Fitting a nanobody to a helix-turn-helix regulator

How does a protein grip a surface made of small hydrophobic side chains, exposed backbone and scattered charges? Nonpolar patches need a close fit, while buried polar groups need partners to replace the water they lose. That is the problem posed by our target, a helix-turn-helix transcriptional regulator from Demequina, and our binder is a nanobody. All structures and binding effects here are computed, not measured, and may be mistaken.

The target sequence: MPPRRTRPRDLGSDWPDRVVDDPAGEVARRIAVALRTATAGLSLRQVAEATGVNYTTVRDVLLGNTFGDSITISRLEIGLGVALWPADFTAAAARRRGVADDAEAP

The starting nanobody: EVQLVESGGGLVQPGGSLTLSCAASGSLSSFDAMAWYRQAPGKKRELVAGIHSGGSTAYMDSVKGRFTISRDNAKNSVYLQMNSLRAEDTAVYYCAAPPRKSPGGQYWGQGTLVTVSS

Numbering runs sequentially along each chain, without an antibody scheme. In the starting model, target Arg36 forms a salt bridge with binder Asp32, lies against binder Ala33 and Pro98, and hydrogen bonds to the backbone of binder Pro99 and Ser102. The nanobody's framework residues Tyr37, Leu47 and Trp108 cover target Ala38, Gly41 and Leu42.

Each candidate carries one or more swaps in the binder and is compared with the template, the best design so far.

Does the A96K/S102Q candidate bind more tightly or more loosely than the starting template?

Result: Far more loosely, by prediction. In the template's CDR3, Ala96 grazes target Ala40 and Gly41, and the Ser102 backbone bonds to target Arg36. The candidate cannot be placed reliably on the target. A long, charged lysine may fit poorly beside that target loop, but either swap could be responsible. Neither is kept.

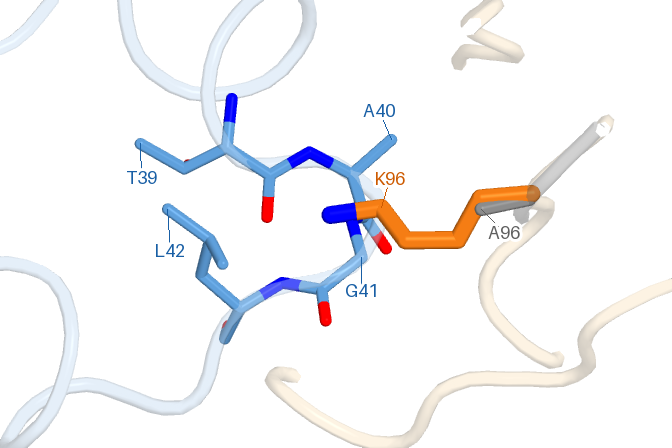
A96K laid onto the template's pose near target Thr39, Ala40, Gly41 and Leu42, with the old side chain gray, the new one orange and the target blue. Dashes in these pictures mark polar contacts in a single prediction; the discussion ignores those that don't recur across predictions.

Up, down or flat: where does binding go after G50A/R100L?

Result: Predicted binding goes sharply down. Binder Gly50, in CDR2, only brushes target Thr37, while Arg100, in CDR3, forms a salt bridge with target Asp17. Leucine cannot make that bridge, and alanine adds a methyl where room may be scarce. With no trustworthy pose for the candidate, both explanations remain guesses, and the template stands.

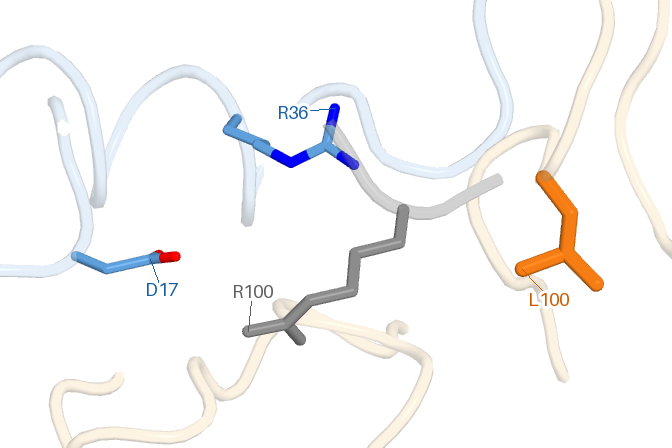
R100L laid onto the template's pose, with target Asp17 and Arg36.

Is I51S/P103I harmful or helpful?

Result: Helpful, according to the prediction. Binder position 51, in CDR2, hardly meets target Thr37 with either side chain. In CDR3, Pro103 rests on target Leu44, whereas Ile103 reaches target Leu62 and Leu63 too. Binder Gln106 also settles against target Gly41. A branched hydrocarbon suits a cluster of leucines, although this pair alone cannot assign the credit. The candidate becomes the template.

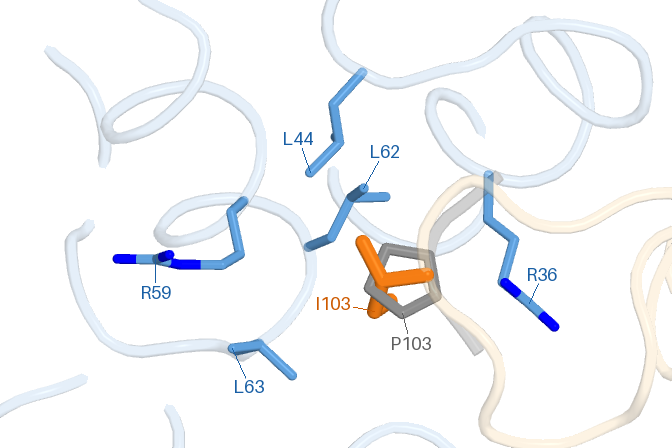
P103I with target Arg36, Leu44, Arg59, Leu62 and Leu63.

Would you expect Q106R to tighten or loosen the new template's hold?

Result: Neither; it is predicted to bind about as well. Gln106, in CDR3, lies against target Gly41, while arginine only skims target Ala40 and Ser43. Binder Tyr37 also loses its packing with target Leu42. These contacts seem to matter little, and the template keeps glutamine.

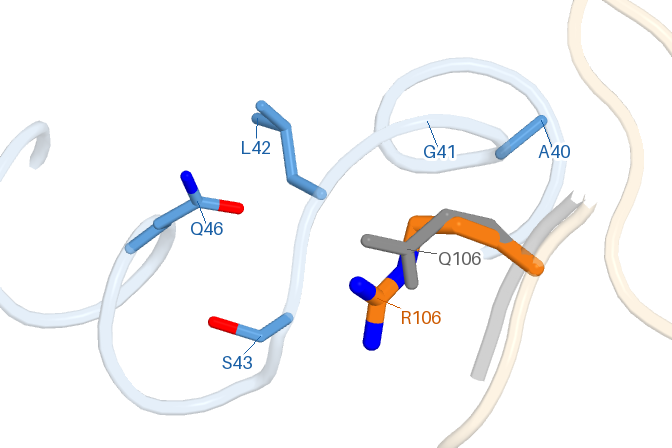
Q106R with target Ala40, Gly41, Leu42, Ser43 and Gln46.

Does binding go up, go down or stay flat with S56D/K101E?

Result: Down, in the model. Ser56, in CDR2, sits at the edge of target Val33, Ala34 and Thr37, and aspartate presses against that valine. Lys101, in CDR3, pairs with target Asp17 in the starting design but merely grazes target Arg36 in this template; glutamate finds no lasting contact. The cost may come from a carboxylate on a nonpolar surface, or from negative charge near Asp17. Both swaps are dropped.

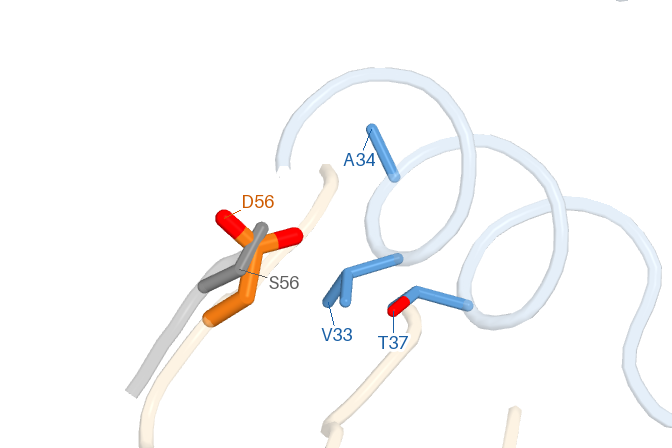
S56D with target Val33, Ala34 and Thr37.

Does S102M help or harm?

Result: It harms predicted binding. Serine and methionine at this CDR3 position both hydrogen bond to target Arg36 through their backbone, so the contacts do not explain the loss. Serine stays.

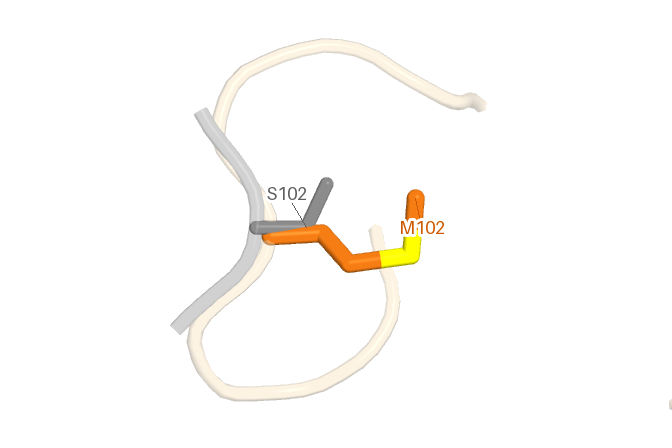
S102M, with no target residue near enough to be drawn.

Can you tell whether Y59I makes binding tighter or looser?

Result: Neither; computed binding is about the same. Tyrosine and isoleucine at this CDR2 position both make only glancing contact with target Gly81 and Val82. The aromatic ring apparently contributes little there, and the template is unchanged.

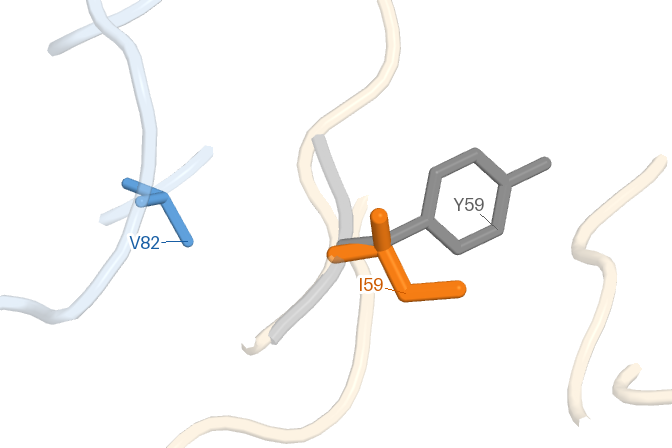
Y59I beside target Val82.

Up, down or flat after H52N?

Result: Far down, as modelled. His52, in CDR2, rests against target Val33, and with asparagine no dependable pose emerges. Since this is a lone swap, the loss belongs to this position. The histidine ring may offer the valine a fit that a smaller amide cannot reproduce. Histidine is retained.

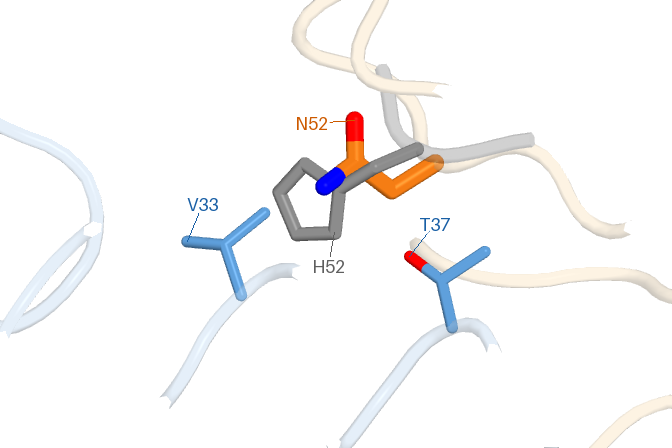
H52N with target Val33 and Thr37.

Would you call G50Y/I103Y helpful or harmful?

Result: Very harmful, the prediction says. In the template, Gly50 lies just within reach of target Thr37, and Ile103 nestles among target Leu44, Leu62 and Leu63. The candidate has no convincing placement. A bulky tyrosine could crowd either site, and we cannot tell which matters more. Neither goes forward.

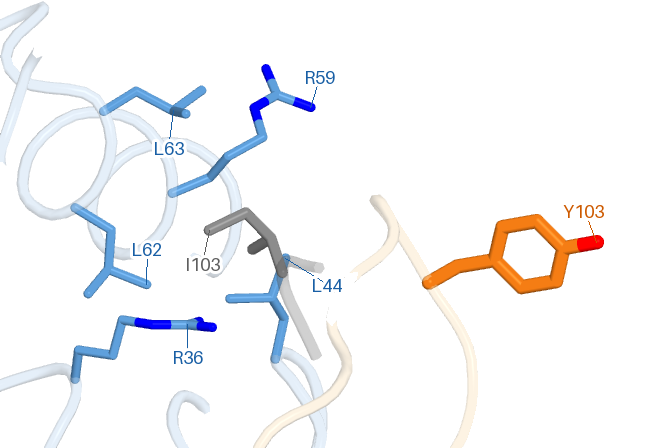
I103Y laid onto the template's pose, with target Arg36, Leu44, Arg59, Leu62 and Leu63.

Does the G104Q candidate hold the target more tightly or more loosely?

Result: Neither; its modelled hold is much like the template's. Gly104, in CDR3, skirts target Leu42, Ser43 and Leu44, and glutamine makes no consistent contact. Next door, binder Ile103 trades target Leu44 for Arg59. The loop seems to accommodate the side chain without profiting from it, and glycine remains.

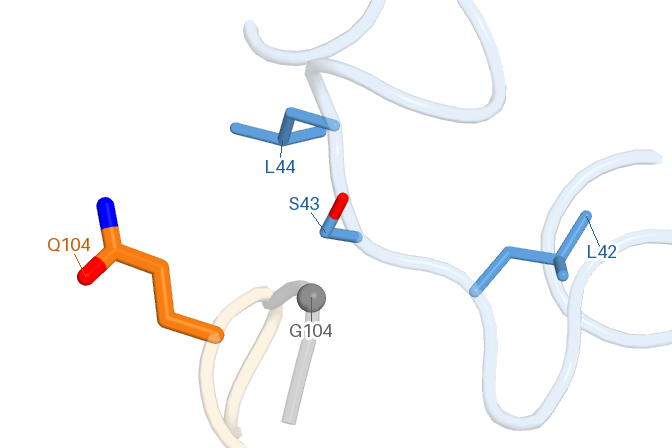
G104Q with target Leu42, Ser43 and Leu44.

After R100S, is binding up, down or flat?

Result: Down, by computation. Binder Arg100 forms a salt bridge with target Asp17, whereas serine only brushes target Arg36. Losing the charge pair is the likely cause, which would also fit the earlier candidate with leucine here. The template keeps arginine.

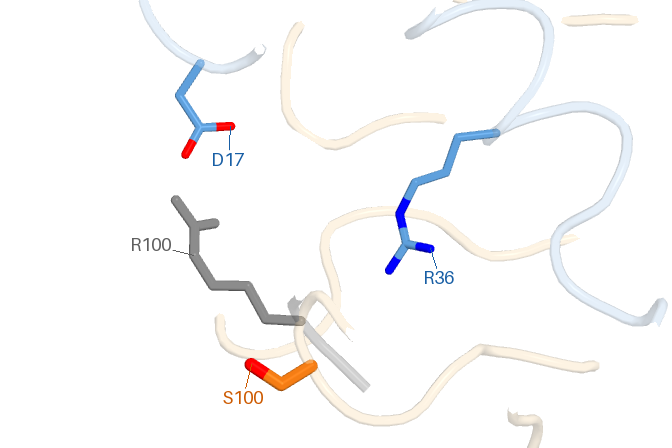
R100S with target Asp17 and Arg36.

Is A58L a help or a hindrance?

Result: A great help to predicted binding. Ala58, in CDR2, scarcely reaches target Thr37 and Val82. Leucine lies across Ala34, Thr37 and Ala38 on one face of a target helix, and binder Leu47 gains packing against target Val82. Those small helix residues plausibly leave a shallow hollow that a longer nonpolar side chain can cover. This candidate becomes the template.

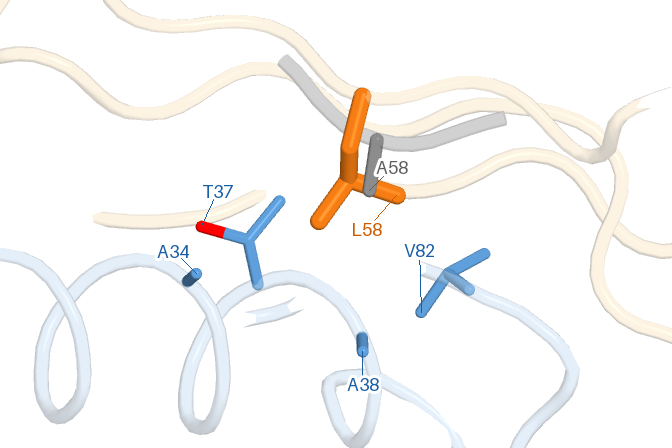
A58L with target Ala34, Thr37, Ala38 and Val82.

Tighter or looser: how does A96N/K101Y compare with this template?

Result: Looser, in the prediction. Binder Ala96 grazes target Ala40 and Gly41, and asparagine sits more firmly against the glycine. At binder position 101, lysine and tyrosine both just skim target Arg36. Burying an amide without a partner may cost more than the packing returns, though the tyrosine could also be responsible. Both are set aside.

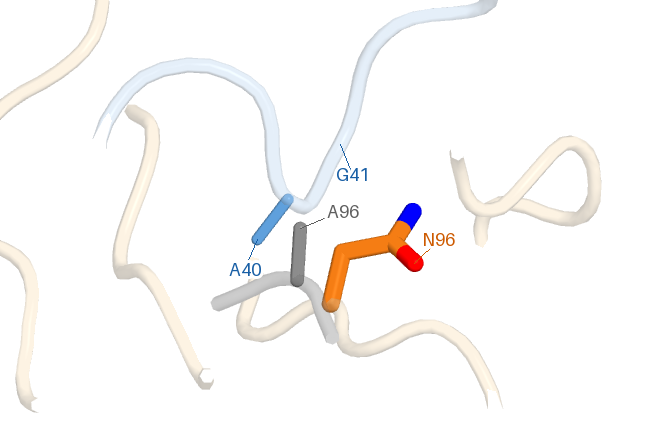
A96N with target Ala40 and Gly41.

Does H52N/I103P send binding up, send it down or leave it flat?

Result: Steeply down, in the model. Binder Asn52 still meets target Val33, as histidine does, while Pro103 keeps target Leu62 and Leu63 but gives up Leu44. Binder Asp32 now lies near the like charge of target Asp17. New contacts, from binder Ala33 to target Thr37 and from binder Tyr37 to the backbone of target Ala40, evidently do not compensate. H52N alone already carries a large predicted loss, so proline's share is unclear. The template stands.

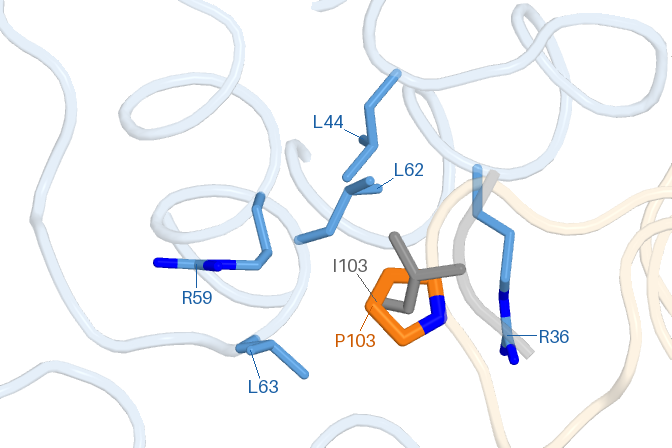
I103P with target Arg36, Leu44, Arg59, Leu62 and Leu63.

Harmful or helpful: what do you make of L58V/Q106R?

Result: Neither, as far as the prediction shows. Binder Val58 keeps leucine's contacts with target Ala34 and Ala38 but loses Thr37. Binder Arg106 gives up glutamine's packing against target Gly41 and only grazes Ala40, whose backbone gains a hydrogen bond from binder Tyr37. Covering the two helix alanines may be what counts at position 58. The swaps are not adopted.

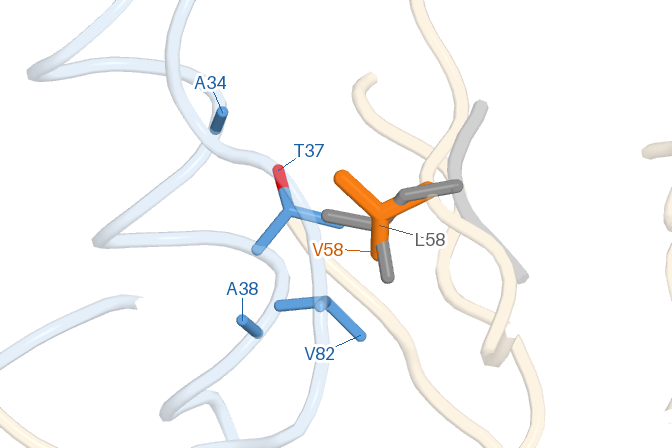
L58V with target Ala34, Thr37, Ala38 and Val82.

Would S51I bind more tightly or more loosely than the template?

Result: Neither; expected binding is about equal. Serine and isoleucine at this CDR2 position are both marginal to target Thr37. Because this undoes half of I51S/P103I with little effect, it points to P103I as the source of that earlier gain. Serine stays in the template.

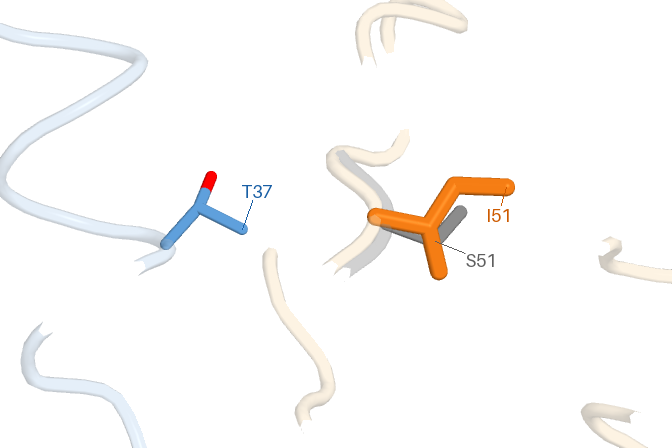
S51I beside target Thr37.

Up, down or flat: what follows H52Y/Y59M?

Result: A long way down in predicted binding. In CDR2, His52 rests on target Val33, but tyrosine lies against target Thr37 instead, and binder Leu58 loses target Ala34. Binder Met59 lacks even tyrosine's faint contact with target Val82. Since position 59 tolerates isoleucine, the larger ring at 52 is the likelier cause, though it is not tested alone. Neither swap is kept.

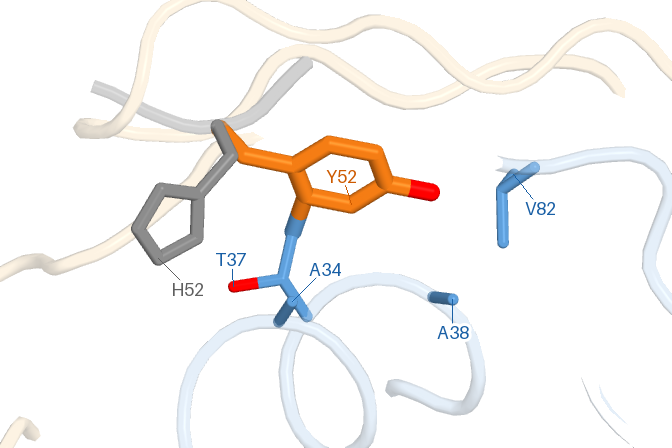
H52Y, with the old binder laid onto the new pose, near target Ala34, Thr37, Ala38 and Val82.

The best design overall carries I51S/A58L/P103I. Its interface is modelled with confidence, and it is predicted to bind far better than the starting nanobody.

Its sequence: EVQLVESGGGLVQPGGSLTLSCAASGSLSSFDAMAWYRQAPGKKRELVAGSHSGGSTLYMDSVKGRFTISRDNAKNSVYLQMNSLRAEDTAVYYCAAPPRKSIGGQYWGQGTLVTVSS

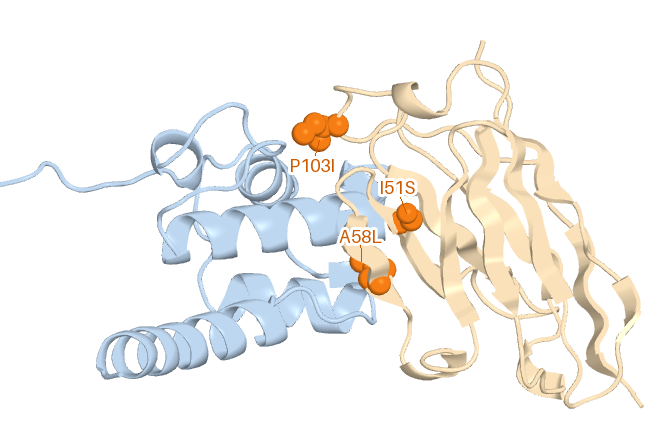
The whole final complex, with the target pale blue, the binder pale orange and the side chains of I51S/A58L/P103I as orange spheres.

So what does this target want from a binder? The predictions favor branched, nonpolar side chains at two places: leucine, or apparently valine, at binder position 58 over target Ala34 and Ala38, and isoleucine at binder position 103 among target Leu44, Leu62 and Leu63. They favor histidine at binder position 52, against target Val33. Around these, binder Asp32 and the CDR3 backbone hold target Arg36, while binder Tyr37 and Trp108 hydrogen bond to the target backbone around Gly41, although no swap tests those three side chains.

The predictions also favor keeping binder Ser102 and Arg100, even though the arginine's bridge to target Asp17 is not among the final model's steady contacts. Binder positions 51, 59, 104 and 106 tolerate the swaps tried. The choices to avoid in the binder are asparagine and probably tyrosine at 52, methionine at 102 and loss of the positive charge at 100. Larger residues at 50 and 96, acidic ones at 56 and 101, and tyrosine at 101 or 103 also deserve caution, though that evidence comes only from paired swaps.